Client: The target is a putative tol-pal system-associated acyl-CoA thioesterase from Campylobacter: MKIRIYYEDTDAGGIVYHANYIKYCERARSEMFFGSNVKPFSKDGHFVVSEIRAKFKKPAVLGDLLEVKTSVTNLKKASALINQKIYKIANLSGECQPELVFEADVEVAFVSNMKPAKMSEEIVDFLSSYCS

The starting antibody Fv is: VH: QITLKESGPTLVKPTQTLTLTCTFSGFNIDIDFDIISWIRQPPGKALEWLASILWFDYKVNNPSLKSRLTVTKDTSKNQVVLTMTNMDPVDTATYYCARLNTFNPDKPGLYIWGQGTLVTVSS VL: DIQMTQSPSSLSTSVGDRVTITCRASQDIFKFLAWYQQKPGKAPKLLIYAASNLQSGVASRFSGSGSGTDFTFTISSLQPEDVATYFCQQMMPLVYTFGQGTKLEIK

Predicted starting complex, target first:
Amino acid sequence: MKIRIYYEDTDAGGIVYHANYIKYCERARSEMFFGSNVKPFSKDGHFVVSEIRAKFKKPAVLGDLLEVKTSVTNLKKASALINQKIYKIANLSGECQPELVFEADVEVAFVSNMKPAKMSEEIVDFLSSYCS
Amino acid sequence: QITLKESGPTLVKPTQTLTLTCTFSGFNIDIDFDIISWIRQPPGKALEWLASILWFDYKVNNPSLKSRLTVTKDTSKNQVVLTMTNMDPVDTATYYCARLNTFNPDKPGLYIWGQGTLVTVSS
Amino acid sequence: DIQMTQSPSSLSTSVGDRVTITCRASQDIFKFLAWYQQKPGKAPKLLIYAASNLQSGVASRFSGSGSGTDFTFTISSLQPEDVATYFCQQMMPLVYTFGQGTKLEIK
């Protein structure tokens, strides 16, 4: 998933406001499912985020083009650990060598009635296709 | 109360290396989403930005001076250190450190400056 | 490199007069511009951020306007304590540049 940085994405320092990277990661996780026939929910539950661990590598600025790369690093019956890397792949002058800007490890849990629930085989197979 | 204070030598000989320390109180650089910048002002002249360090240890140097500048931080002492090599009389200036906080994008926590320290470069 | 051209370089006017100082950027910097006041022997003090926002604790007679390449700083009614050098700073990328300053004096 690609994201152009606009003025509204930046803070007082002229760089992307740090919390926006988490938002971009969420959009990328959602786009995995939106681009497929697999729904991120079933009669048995839905996903919640239980933990995010974020690392800032480089600032991004107005006009940068970012790309979110998502992979599943651990897959269990009721949870998954997802690694997301955001690369800067262009700026206002054109394409550039990809540079890592942000990395997150996101733990998601599949829940029903506020308790852990098993993911369907369809969801597990789908997430397995993103396993690194 | 948030304060920044520059310390180091006030007289340096040509070709020597200048080391300046910025000491903070009232905040912690690794926790508060800070950008710390070094800026100088030659007597009667414009301000010139030298270098910045972000809370995640990313560093940016003024391209015209980048080979002469090193910025590091020591989180245990709540300090940022500027090193500038091969000093010349044209580098005579008041040197400031300044803080930009980016935690709240809608509010200025910006542009808190130290009092400055004059560094004279002469033989 | 983004160059900041500030005008005038000095200004002498009377208490109560309206003061106008301009900065021009060599390229579009949107609203990434700040205005500072510096008194002799002192560190700069932030007055205006993001081109038009008044910093907390700064008198309402100070204002800023503009976007893109052309920016204006105004003192609506000059006071004796406003004698200082005023300058702009662009904050577009992490590489910052400053205007050369305007020395303001009272006749």

Consultant: All structures and outcomes here are computed predictions, not measurements.

Client: Numbering each chain sequentially, the first step combines VH F to M at position 56 with VL M to D at position 92. Is it better, worse or a tie?

Consultant: Worse, by prediction, so the start remains the running best. VH M56 keeps the phenylalanine's contacts with target F56, K57, K58 and P59. However, VL D92 and VL F30 both lose target L62, while VL P93 gains target V61. A carboxylate probably suits that leucine poorly, though either mutation could be responsible.

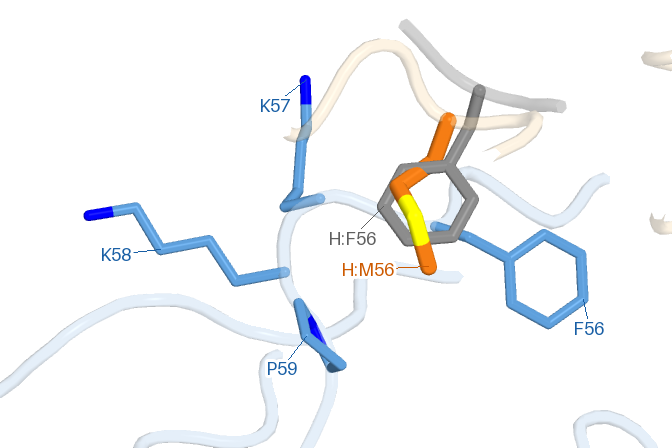
VH F to M at position 56 beside target F56, K57, K58 and P59, with the old side chain gray, the new one orange and target residues blue. The close-ups each come from a single predicted structure, whose polar contacts are dashed; a bond that most other predictions lack is treated as absent in the text.

Client: Would VH Y to R at position 58, with VL Y to R at position 96, be expected to raise or lower binding?

Consultant: Lower it sharply, most likely. VH Y58 rests against target K58 and P59, and VL Y96 grazes target G13. The variant has no reliable placement, so repulsion between VH R58 and target K58 is only a guess.

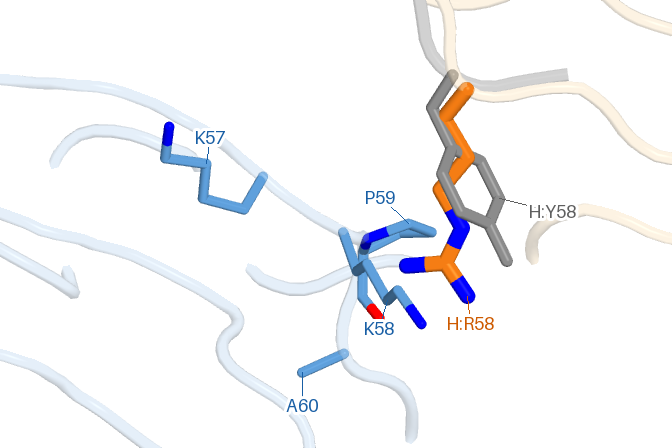
VH Y to R at position 58, overlaid on the earlier pose, with target K57, K58, P59 and A60.

Client: Can VH F to Y at position 56, with VL F to V at position 32, be regarded as beneficial?

Consultant: No, it is predicted to be very detrimental. The original rings cover target F56 through P59 and target Y7 and G14, respectively. Valine may be too short to replace a ring, but the new pose is uncertain and neither mutation is isolated.

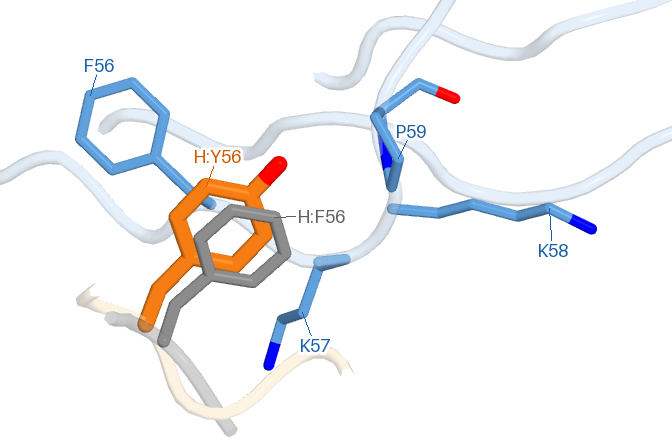
VH F to Y at position 56, with target F56, K57, K58 and P59.

Client: Does VH F to H at position 56, with VL M to K at position 92, damage the interface?

Consultant: Yes, binding likely suffers badly. Both mutations put polar groups where nonpolar side chains meet the target, along F56 through P59 and at L62. That may spoil the packing, though the variant cannot be placed with confidence.

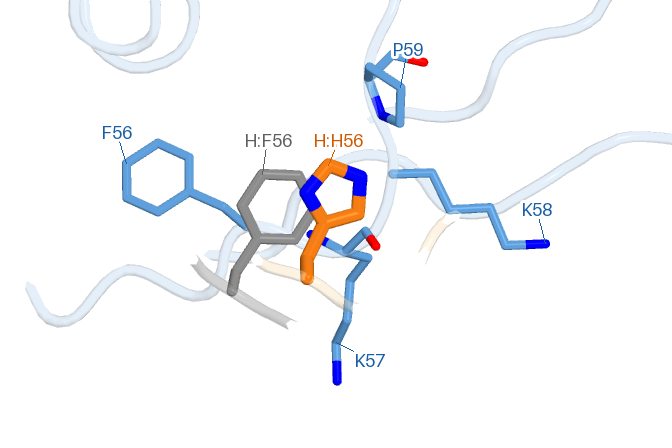
VH F to H at position 56, with target F56, K57, K58 and P59.

Client: What's VH I to L at position 35 likely to do to binding?

Consultant: Likely diminish it. The isoleucine brushes target I15, whereas leucine makes no lasting contact. They are the same size, so branching may matter, perhaps for supporting neighboring binder residues.

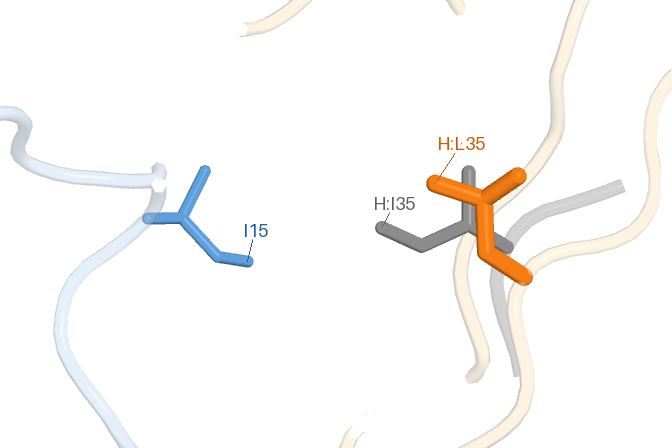
VH I to L at position 35, with target I15.

Client: How would you tag VH L to I at position 54: better, worse or tie?

Consultant: A predicted tie, so leucine stays. Both side chains lie against target P59, whose nonpolar ring seems to accept either shape.

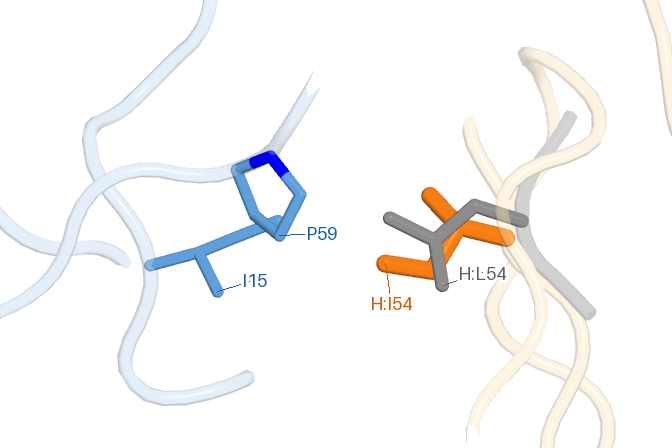
VH L to I at position 54, with target I15 and P59.

Client: Relative to the running best, would VL N to S at position 53 be expected to raise or lower binding?

Consultant: Neither; binding likely stays about the same, and the mutation is dropped. Neither residue at this CDR-L2 position keeps contact with the target.

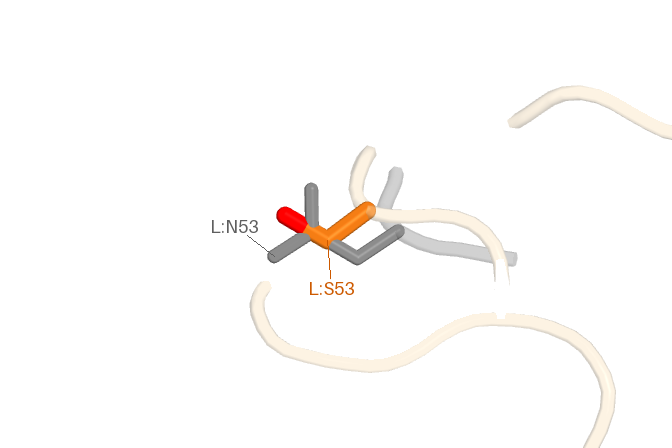
VL N to S at position 53, with no target residue near enough to draw.

Client: Can VL F to L at position 32 be regarded as beneficial?

Consultant: No, it is predicted to be detrimental. Leucine still meets target Y7 and G14, and VL Y96 gains a hydrogen bond to the backbone of target G13. These contacts do not explain the decline; perhaps a flat ring fits target Y7 better.

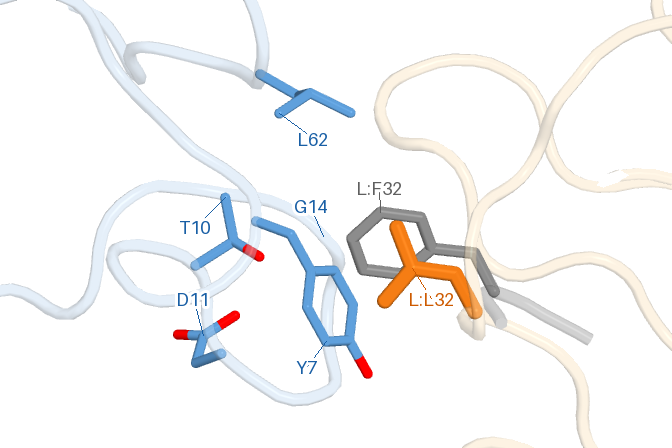
VL F to L at position 32, with target Y7, T10, D11, G14 and L62.

Client: Does VL F to Y at position 32 damage the interface?

Consultant: No, it likely benefits binding, and this becomes the running best. Tyrosine retains target Y7 and G14, adds packing against target T10 and L62, and hydrogen-bonds to that threonine. It appears to preserve the ring's fit while offering a hydroxyl to a nearby polar partner.

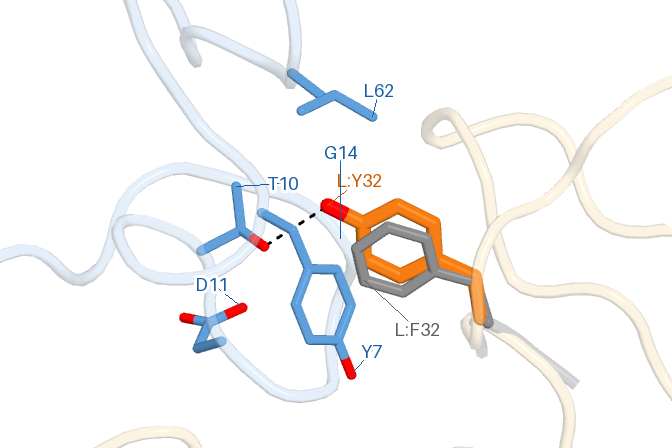
VL F to Y at position 32, with target Y7, T10, D11, G14 and L62.

Client: What's VH F to N at position 56 likely to do?

Consultant: Likely diminish binding greatly. Asparagine hydrogen-bonds to the backbone of target F56 and K57 but gives up packing against target K57, K58 and P59. VH W55 also loses target H18, while VL M92 picks up target L62. The new bonds apparently cannot replace broad nonpolar coverage.

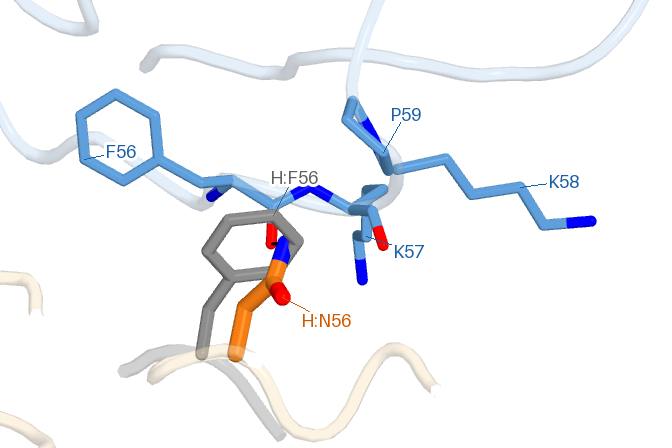
VH F to N at position 56, with target F56, K57, K58 and P59.

Client: Is VH F to Y at position 56, this time alone, better, worse or a tie?

Consultant: Worse, as modelled, so phenylalanine stays. Tyrosine meets the same target residues, F56 through P59. Elsewhere, VH L100 gains target G13 and VH P108 loses target A12. The contacts give no clear cause, but this hydroxyl shows no hydrogen bond to the target and may be costly to bury.

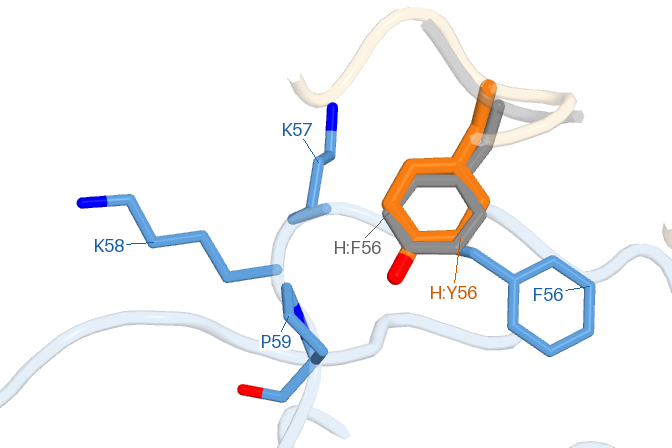
VH F to Y at position 56, with target F56, K57, K58 and P59.

Client: Would VH F to A at position 103, with VH D to K at position 106, be predicted to raise or lower binding?

Consultant: Raise it, most likely, and both join the running best. VH A103 keeps the backbone hydrogen bond to target Y17, which needs no ring. VH position 106 has no persistent target contact before or after. The contacts leave the gain unexplained, and neither mutation can take sole credit.

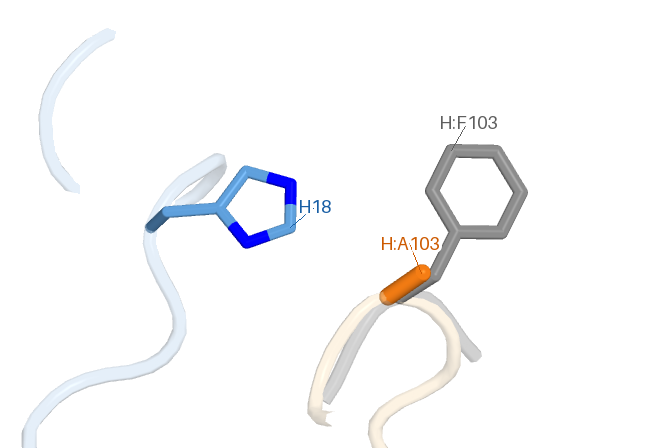
VH F to A at position 103, with target H18.

Client: Can VH L to I at position 100, with VH N to T at position 104, be regarded as beneficial?

Consultant: No, the pair is predicted to be inconsequential and is not kept. VH I100 still sits against target A12, and VH T104 skims target Y17 as asparagine does. VH T102 gains a backbone hydrogen bond to target H18, without evident benefit.

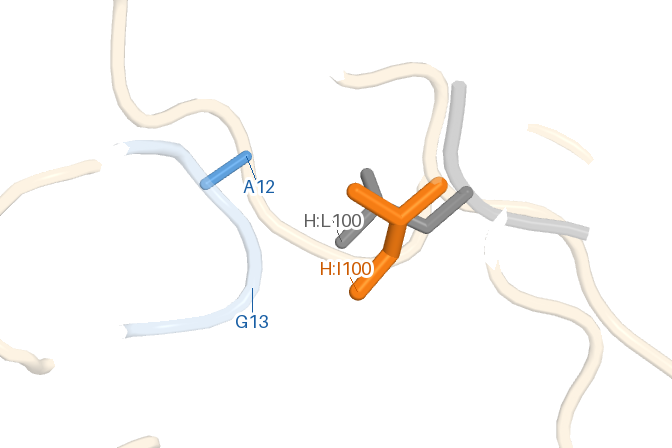
VH L to I at position 100, with target A12 and G13.

Client: Does VH N to T at position 104, with VH P to G at position 108, damage the interface?

Consultant: No, it likely benefits binding, and both enter the running best. VH T104 lightly touches target D11 as well as Y17, while VH G108 only grazes target A12, where proline packs. Nearby, VH K106 gains a backbone-to-backbone hydrogen bond with target A12, VH K107 bonds to the backbone of target Y7, and VH L100 reaches target G13. Packing is lost between VH F33 and target F56, and between VL Y32 and target T10.

Replacing rigid proline with glycine may let CDR-H3 settle against the target loop. The previous step hints that threonine is not enough, but glycine is never tested alone.

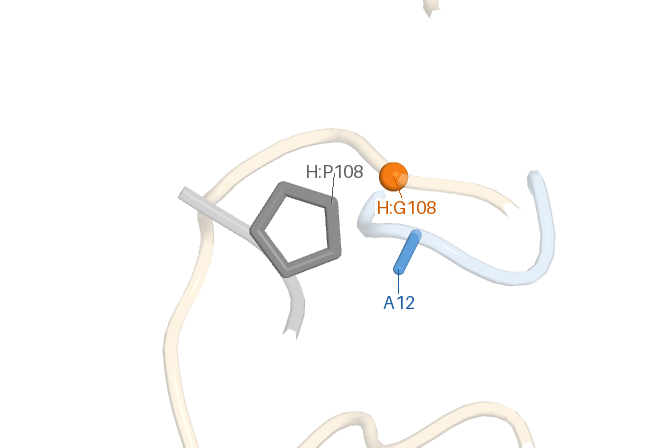
VH P to G at position 108, with the old binder overlaid on the new pose beside target A12.

Client: What's VH W to T at position 55 likely to do?

Consultant: Likely diminish binding severely, so tryptophan stays. Its ring leans on target H18, whereas threonine holds no target contact. VH L100 loses target A12, and the new bonds from VH K106 and K107 disappear, although VL L94 gains target V61. The large ring may help seat the wider interface.

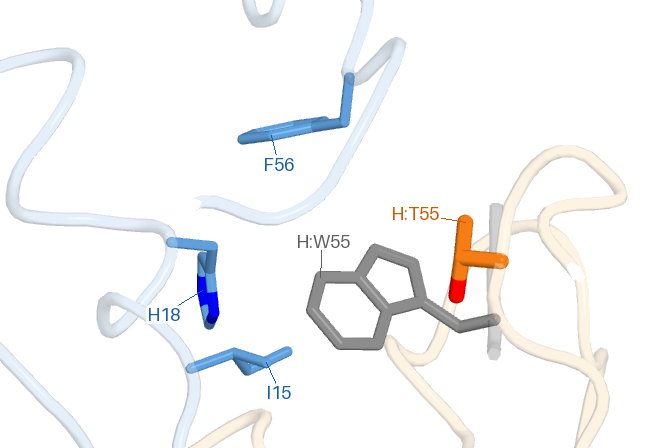
VH W to T at position 55, with target I15, H18 and F56.

Client: Which design is best overall?

Consultant: The one with VL Y32 and VH A103, T104, K106 and G108. It is predicted to bind far better than the start, with a confidently modelled interface: VH: QITLKESGPTLVKPTQTLTLTCTFSGFNIDIDFDIISWIRQPPGKALEWLASILWFDYKVNNPSLKSRLTVTKDTSKNQVVLTMTNMDPVDTATYYCARLNTATPKKGGLYIWGQGTLVTVSS VL: DIQMTQSPSSLSTSVGDRVTITCRASQDIFKYLAWYQQKPGKAPKLLIYAASNLQSGVASRFSGSGSGTDFTFTISSLQPEDVATYFCQQMMPLVYTFGQGTKLEIK

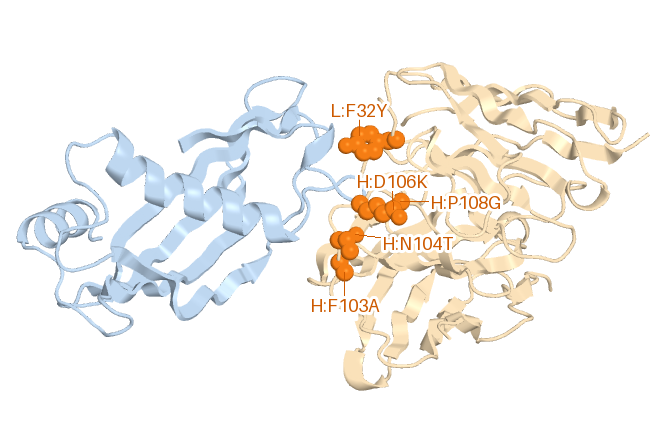
The final complex, with the target pale blue, the binder pale orange and side chains that differ from the start as orange spheres.

Client: What does this target want from a binder?

Consultant: The predictions favor well-matched aromatic side chains: VH F56 along target F56 through P59, VH W55 against target H18, and VL Y32 against target Y7 with a hydrogen bond to target T10. Around target P59, they accept leucine or isoleucine at VH position 54 and, on evidence from a paired mutation, favor keeping VH Y58.

In CDR-H3, they favor hydrogen bonds to the target backbone at Y7, T10 and A12, made by VH K106 and K107 in a loop with small residues at positions 103 and 108. Those mutations are supported only in their pairs.

They disfavor polar replacements for VH F56, losing the ring at VH position 55 or VL position 32, and leucine at VH position 35. Charges at VH position 58 and VL positions 92 and 96 also look risky, although each appears only alongside another mutation.